The target is a ubiquitin-like domain-containing protein from Actinomycetes, and the binder is a nanobody. Both chains are numbered sequentially from the first residue shown.

Target sequence: MPGKSDDNFFDLAVKSTSGVFTDRFNRNNKAKKVFDAAVSYFGLGSAGAVTYYLRREADGRTLDLNEQLDDLGLVDGDVLLLQTSQAQDG

Starting nanobody sequence: QVQLQESGGGLVQPGGSLRLSCAASGSNLSDYDMGWYRQVPGKERELVATIDNDDDPTFADSARGRFTISRGNAKNTVYLQMNNLKPEDTAVYYCWSLKLGPRIELTWGQGTQVTVSS

Co-folded model of the target and the binder:
């Protein structure tokens, strides 16, 4: 069944150099939940510390993982870019 | 920069218990989420448990009801208590830390082996 089940949920895609996935997220959860899904899906991190940024493709905003998803102005079907650099073109 | 060291892994019988520890250094960790992933060779790492910066835990379905997670008093050590262990819990368990914010810092420990076998 498509994602009509709850008003509190929407679908977001996460895109990285390794691919893309779409999953359903609760609007009331922190954006951290999206990153947690990305860690599992892409196998993020290896030994040591790695820095990431999660950016909205539509407007380039960098998301703060402490914010709730519904406070970030995201819409159903948004694509989030998972990146290791703050500046895309340097 | 955060550095993580796991301990407490080993060989245990089905139905047994283990307590994993993760000691963190290099930063004030009261503002970090921490937790545990596990990985069976040839498979993706899977989330086991998290503890956020308010000490609220979450668990994967496979761990719920059997595992608990806590921080030590100084918040620089995280514990995973694993009870009623099953052979499918056999994996390398990795401690991780996550600084939340626009700049995301993900740190992994080196892992500790847990083997559940008769």

No laboratory measurements lie behind what follows: the structures and the binding effects alike are computational predictions.

Trial 1 tests the mutation Leu100→Gln in CDR3, with the starting nanobody as the reference. The variant is predicted to bind much more weakly, so the reference stays unchanged. In the reference, Leu100 rests against the target's Lys32, Leu65 and Asn66. With Gln100 the complex is not modelled reliably enough to read new contacts. A plausible reason is that a polar amide is a poor substitute for a greasy side chain beside Leu65.

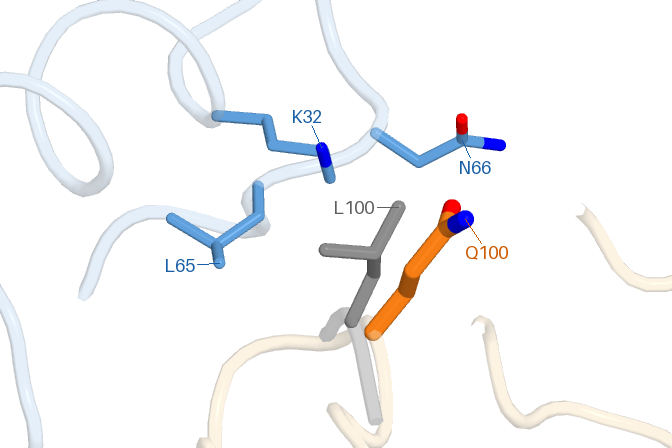
Close-up of Leu100→Gln with target residues Lys32, Leu65 and Asn66; the old side chain is gray, the new one orange and the target blue. These views use one predicted model apiece and draw its polar contacts as dashes; the text counts only contacts that most of the models share.

Trial 2 combines two mutations, Asp33→Glu in CDR1 and Pro102→Thr in CDR3. Predicted binding is stronger, and the double mutant becomes the reference. Asp33 touches the target's Lys32 without forming a salt bridge; Glu33 keeps that contact and adds the salt bridge. Pro102 sits against Asp64 in a target loop, while Thr102 reaches both Thr62 and Asp64. The longer acidic side chain at position 33 probably suits the positively charged lysine, but the trial cannot divide the gain between the two changes.

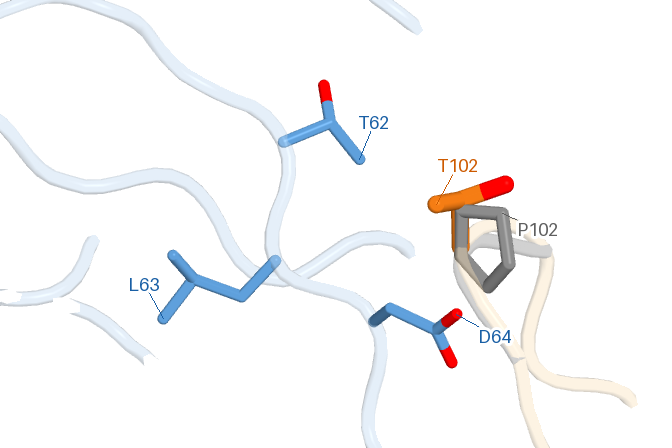
Close-up of Pro102→Thr with target residues Thr62, Leu63 and Asp64.

Trial 3 makes the single mutation Thr102→Val. The variant is predicted to bind about as tightly as the reference, which is kept. Thr102 and Val102 touch the same two target residues, Thr62 and Asp64. The two side chains are similar in size and differ mainly in threonine's hydroxyl, so that hydroxyl appears to contribute little here.

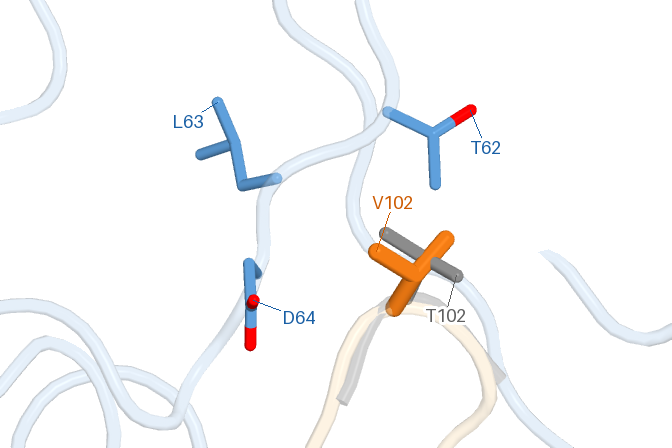
Close-up of Thr102→Val with target residues Thr62, Leu63 and Asp64.

Trial 4 places proline in the middle of CDR3 with Ile104→Pro. This mutation is predicted to weaken binding, and the reference stands. Ile104 nestles among the target's Phe35, Tyr52, Tyr53 and Leu65, and its backbone shares a hydrogen bond with the backbone of Tyr52. Pro104 keeps only Tyr52 and Leu65 and loses the hydrogen bond. Nearby, Arg103 leaves Thr51 and Leu106 leaves Phe35. A new salt bridge between the binder's Asp52 and the target's Lys32 does not make up the difference. The likeliest reason is the loss of both hydrophobic contact and backbone pairing.

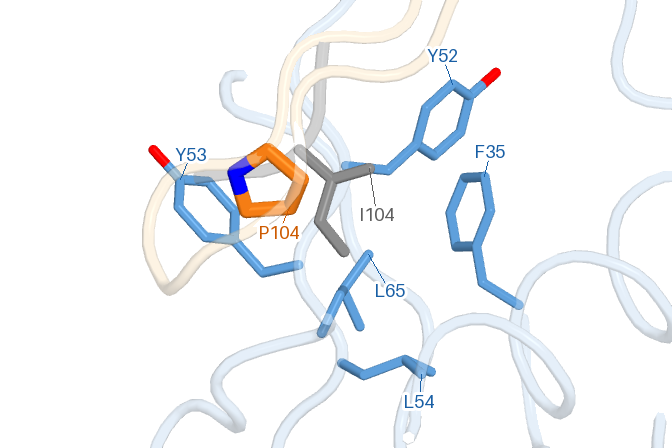
Close-up of Ile104→Pro with target residues Phe35, Tyr52, Tyr53, Leu54 and Leu65.

Trial 5 trims two CDR3 side chains at once, Ile104→Val and Leu106→Gly. Predicted binding is much weaker, and the pair is not carried forward. In the reference, Ile104 has the contacts just described, while Leu106 lies against Phe35, Leu44 and Tyr52 and pairs through its backbone with Val50. No dependable placement emerges for the variant, so its contacts cannot be compared. Glycine has no side chain to fill a hydrophobic site, which may explain much of the loss, though the two mutations are not separated.

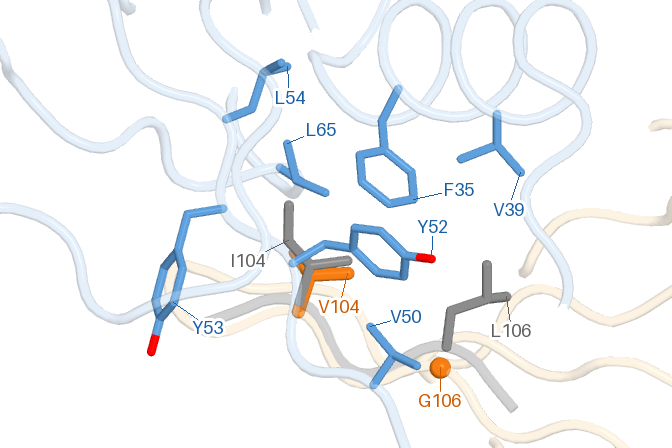
Close-up of Ile104→Val and Leu106→Gly with target residues Phe35, Val39, Val50, Tyr52, Tyr53, Leu54 and Leu65.

Trial 6 pairs Leu98→Val with Leu100→Gln, both in CDR3. The double mutant is predicted to bind about as well as the reference, which remains in place. Leu98 touches Lys32 and Phe35 on the target's helix; the shorter Val98 touches only Phe35. Gln100 lies against Lys32, Leu65 and Asn66, whereas Leu100 in the current reference meets only the first two. Elsewhere, Tyr37 gains a hydrogen bond to Ser40, but Trp108 loses its backbone pairing with Gly48 and Thr107 its contact with Ala49. These gains and losses may roughly cancel.

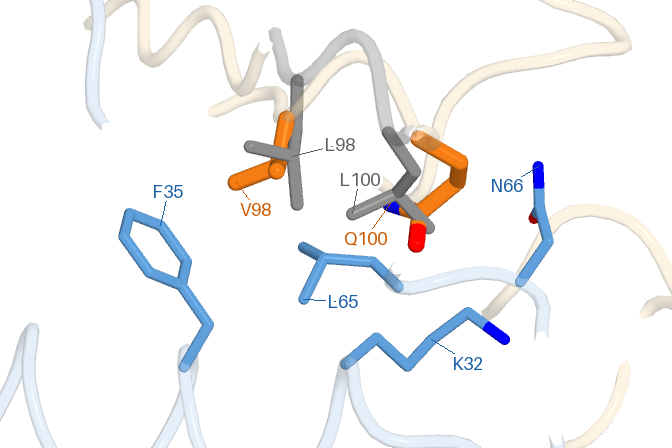
Close-up of Leu98→Val and Leu100→Gln with target residues Lys32, Phe35, Leu65 and Asn66.

Trial 7 takes Leu98→Val alone. The variant is predicted to bind more tightly and becomes the new reference. As before, Val98 keeps Phe35 and gives up Lys32. This time the binder's Asp52 forms a salt bridge with Lys32, and Tyr37 forms a hydrogen bond to Ser40, although Glu33 now lies near the like-charged Asp36. The smaller side chain may leave Lys32 freer to meet an acidic partner. Set beside trial 6, the result also suggests that Leu100 is worth keeping.

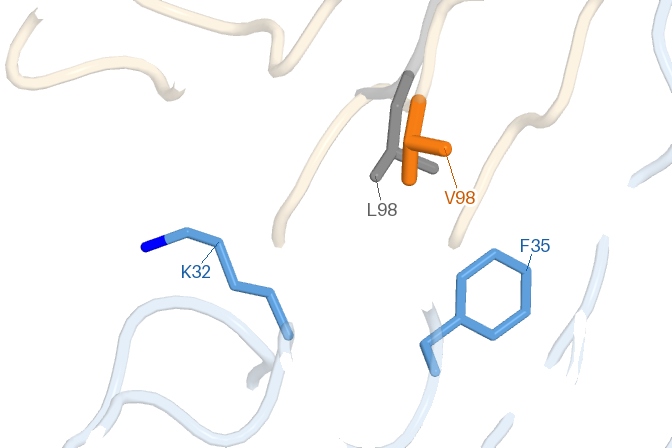
Close-up of Leu98→Val with target residues Lys32 and Phe35.

Trial 8 alters two more CDR3 positions, Arg103→Phe and Glu105→Asp. Predicted binding is much weaker, and the reference is retained. Arg103 lies along Thr51 and Tyr53 on a target strand, while Glu105 only grazes Val50 and Thr51. The variant's placement is too uncertain to show what replaces these contacts. Swapping a charged, flexible arginine for a flat aromatic ring is the larger chemical change, but the trial does not show which mutation does the harm.

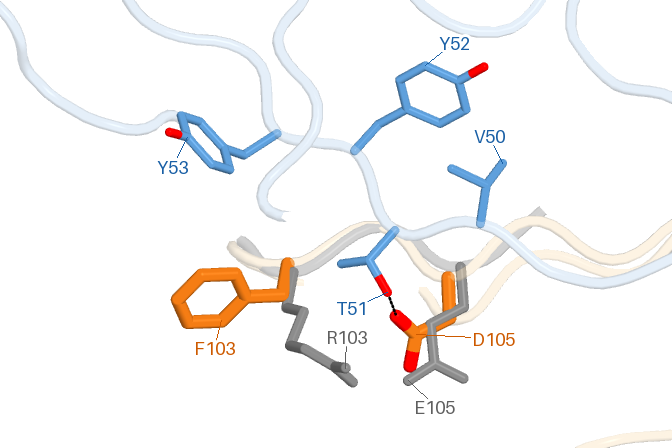
Close-up of Arg103→Phe and Glu105→Asp with target residues Val50, Thr51, Tyr52 and Tyr53.

Trial 9 joins Thr102→Ser to Ile104→Tyr. The combination is predicted to bind much more weakly than the reference, which does not change. Thr102 touches Thr62 and Asp64, and Ile104 fills the site formed by Phe35, Tyr52, Tyr53 and Leu65. No trustworthy contacts are available for either new residue. Tyrosine is bulkier than isoleucine and carries a polar hydroxyl, so it may not fit that site, but this remains a guess while serine changes alongside it.

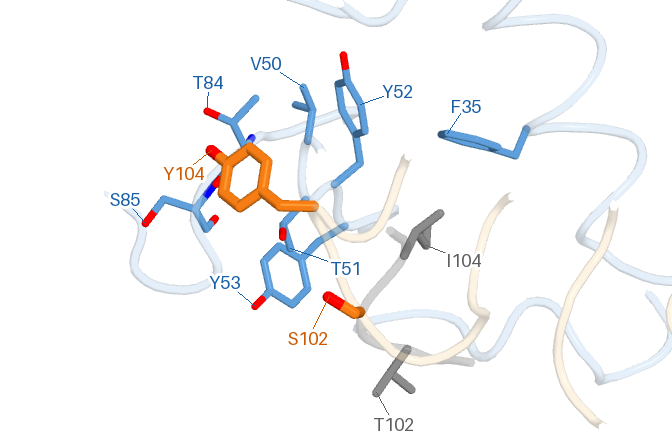
Close-up of Thr102→Ser and Ile104→Tyr, with the variant laid onto the earlier design's pose, and target residues Phe35, Val50, Thr51, Tyr52, Tyr53, Thr84 and Ser85.

Trial 10 moves to CDR1 with Asp31→Asn. Predicted binding is essentially unchanged, so the mutation is not adopted. Asp31 has no lasting contact with the target, whereas Asn31 forms a hydrogen bond to the target's Asn66. A single added polar contact seems to be worth little here, perhaps because both partners give up water to make it.

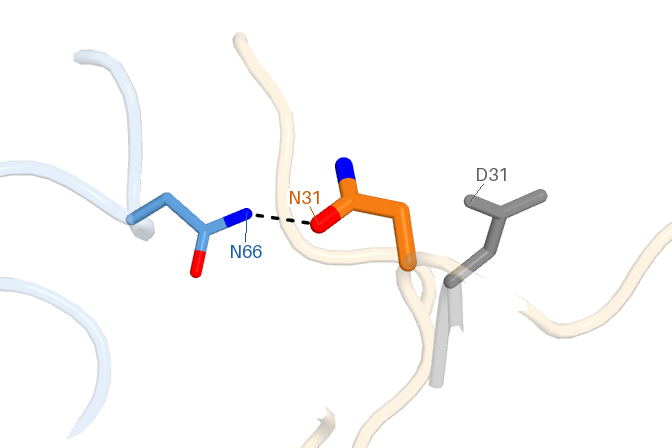
Close-up of Asp31→Asn with target residue Asn66.

Trial 11 enlarges two CDR3 side chains, Thr102→His and Thr107→Tyr. The variant is predicted to bind about equally well, and the reference is kept. His102 touches Thr62 and Asp64, as Thr102 does, and Tyr107 remains against Ala49, as Thr107 does. The unchanged contacts fit the flat result: extra size at these two places, taken together, appears to be tolerated without being rewarded.

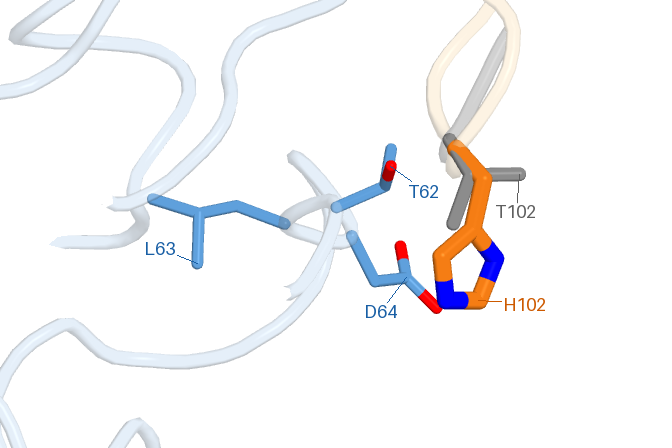
Close-up of Thr102→His with target residues Thr62, Leu63 and Asp64.

Trial 12 introduces two neighboring prolines, Thr102→Pro and Arg103→Pro. Together they are predicted to weaken binding, and the reference holds. Both prolines touch the same target residues as their predecessors: Thr62 and Asp64 for position 102, Thr51 and Tyr53 for position 103. Around them, the backbone hydrogen bond to Leu65 passes from Gly101 to Leu100, and Asp52 exchanges its salt bridge with Lys32 for one with Lys30. These contacts do not clearly explain the loss; the missing positive charge of arginine is one possible factor.

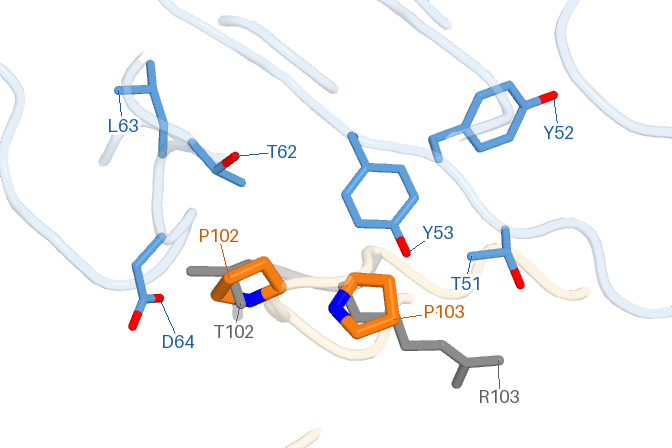
Close-up of Thr102→Pro and Arg103→Pro with target residues Thr51, Tyr52, Tyr53, Thr62, Leu63 and Asp64.

Trial 13 changes the end of CDR3 with Thr107→Ile. The variant is predicted to bind more weakly, leaving the reference as it was. Ile107 still lies against Ala49, just as Thr107 does. The differences appear farther away: Tyr37 loses its hydrogen bond to Ser40, Asp52 its salt bridge with Lys32, and Asn53 its hydrogen bond to Asn66, while the backbone of Leu100 gains one to Asn66. The net loss of polar contacts may account for the result, although the local contact does not.

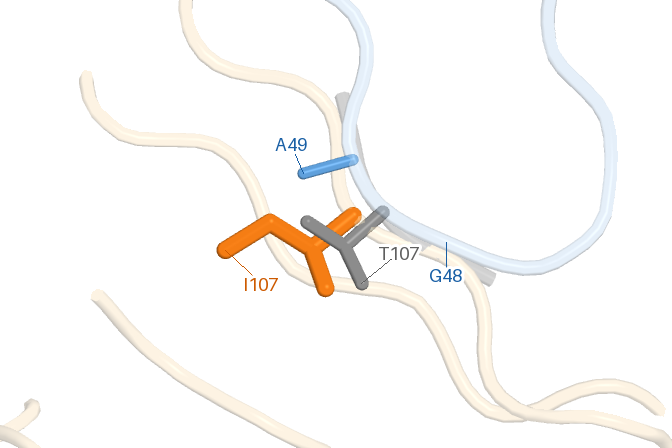
Close-up of Thr107→Ile with target residues Gly48 and Ala49.

Trial 14 tests Asp55→Gly in CDR2. Predicted binding stays about the same, and the reference is not replaced. Neither Asp55 nor Gly55 keeps a steady contact with the target, so a neutral outcome is unsurprising: the side chain that disappears is not one the interface uses.

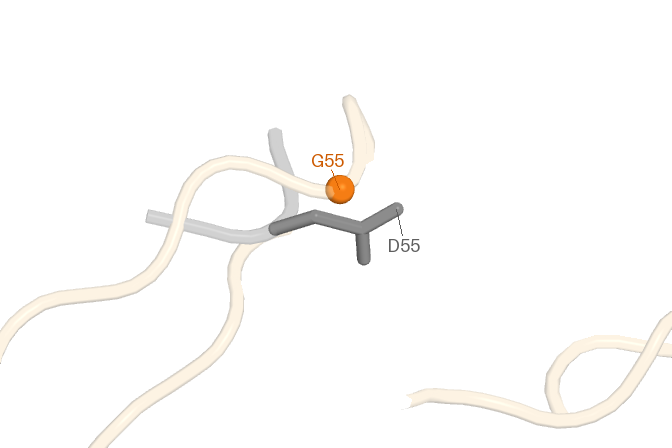
Close-up of Asp55→Gly, with no target residue near enough to be drawn.

Trial 15 shortens a hydrophobic side chain in CDR3, Leu106→Val. This single mutation is predicted to weaken binding greatly, and it is dropped. Val106 still touches Phe35 and Tyr52 and keeps the backbone hydrogen bond with Val50, but it no longer reaches Leu44. The side chain of Trp108 also loses its hydrogen bond to the backbone of Leu44, and Asn53 loses its bond to Asn66. Valine is probably too short to fill this hydrophobic site.

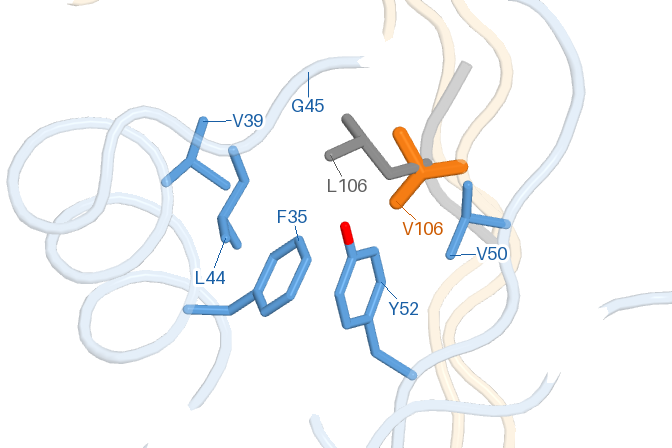
Close-up of Leu106→Val with target residues Phe35, Val39, Leu44, Gly45, Val50 and Tyr52.

Trial 16 brings together Thr102→Ser and Ile104→Val. The pair is predicted to bind much more weakly, and the reference survives. Ser102 makes only glancing contact with the target around Thr62 and Asp64. Val104 retains Phe35, Tyr52, Leu65 and the backbone hydrogen bond with Tyr52, but loses Tyr53. Leu100 also leaves Leu65, and Asn53 loses its hydrogen bond to Asn66. Both new side chains are smaller, so reduced contact is a reasonable explanation, though neither can be blamed alone.

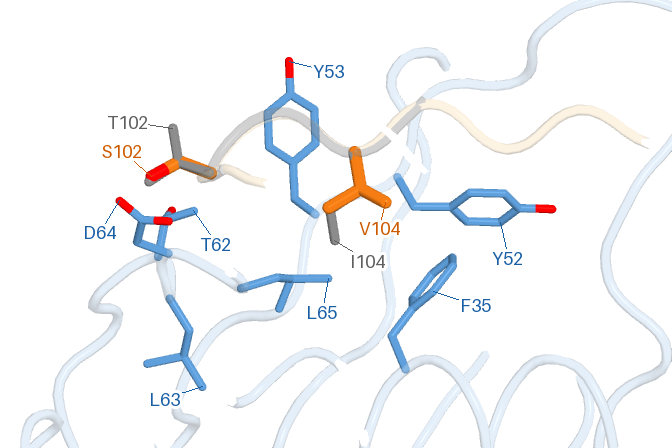
Close-up of Thr102→Ser and Ile104→Val with target residues Phe35, Tyr52, Tyr53, Thr62, Leu63, Asp64 and Leu65.

Trial 17 replaces the same isoleucine by itself with a small polar residue, Ile104→Ser. Predicted binding is weaker, and the reference is unchanged. Ser104 keeps the backbone hydrogen bond with Tyr52, but its only remaining side-chain neighbor is Leu65; Phe35, Tyr52 and Tyr53 are no longer covered. A new salt bridge between Asp52 and Lys30 does not compensate. The backbone pairing evidently is not enough in the model, probably because this site favors a hydrophobic side chain.

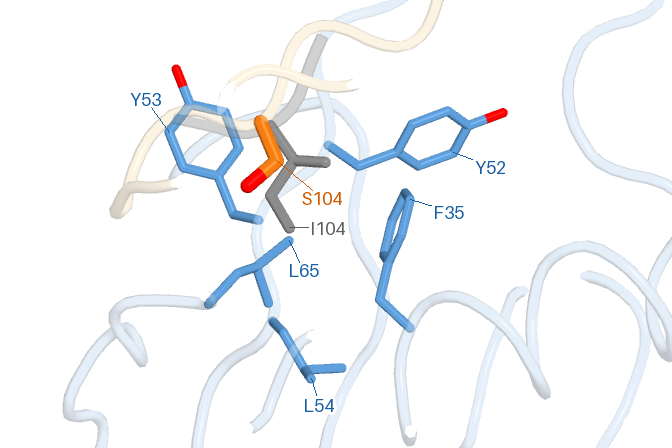
Close-up of Ile104→Ser with target residues Phe35, Tyr52, Tyr53, Leu54 and Leu65.

Trial 18 combines Gly101→His with Leu106→Met in CDR3. The double mutant is predicted to bind more tightly and replaces the reference. His101 preserves the backbone hydrogen bond with Leu65, and Met106 preserves everything Leu106 has: Phe35, Leu44, Tyr52 and the backbone pairing with Val50. Arg103 gains a hydrogen bond to Tyr53. Asp52 shifts its salt bridge from Lys32 to Lys30, and Tyr37 loses its bond to Ser40. Methionine is long and hydrophobic enough to suit its site, but the gain cannot be assigned to either mutation.

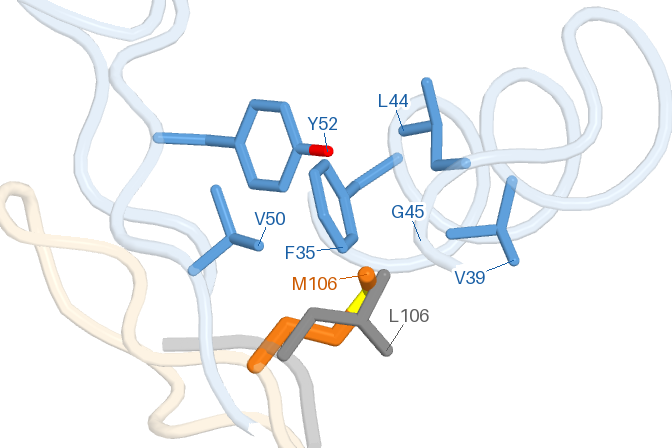
Close-up of Leu106→Met with target residues Phe35, Val39, Leu44, Gly45, Val50 and Tyr52.

The last reference is the best design overall. It carries Asp33→Glu, Leu98→Val, Gly101→His, Pro102→Thr and Leu106→Met, and it is predicted to bind much more tightly than the starting nanobody.

Final nanobody sequence: QVQLQESGGGLVQPGGSLRLSCAASGSNLSDYEMGWYRQVPGKERELVATIDNDDDPTFADSARGRFTISRGNAKNTVYLQMNNLKPEDTAVYYCWSVKLHTRIEMTWGQGTQVTVSS

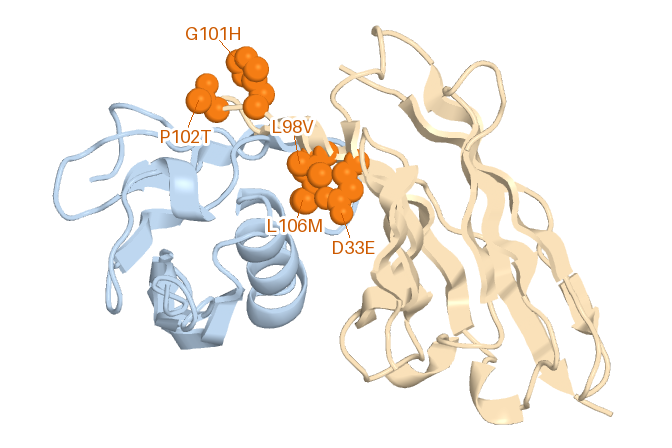
The whole final complex, with the target in pale blue, the binder in pale orange and the side chains that differ from the start as orange spheres.

For this target, the predictions favor a CDR3 that pairs its backbone with the strand residues Val50 and Tyr52 while covering the hydrophobic surface around them. Position 104 wants a hydrophobic side chain such as isoleucine: proline and serine each weaken predicted binding alone, while valine and tyrosine fail only in company, so their own effects remain open. Position 106 wants a long hydrophobic side chain; leucine and methionine serve, and valine is too short. Position 98 favors valine over leucine against Phe35, and position 100 is best left as leucine beside Leu65.

Around this core, charge and polarity matter more. An acidic residue at position 33, and Asp52 in CDR2, suit the target's Lys30 and Lys32, although the benefit of Glu33 over Asp33 is not isolated. Arg103 is worth keeping beside Thr51 and Tyr53, with the caution that its replacements are tested only alongside other mutations. Position 102 accepts threonine or valine equally, and histidine does no evident harm in a pair; serine and proline appear only in weaker combinations. At position 107, threonine is a safer choice than isoleucine. Histidine at 101 is compatible with the best prediction, but its own contribution is unknown. Changes at positions 31 and 55 offer little. The main things to avoid are polar or shortened side chains in the hydrophobic center and proline at position 104.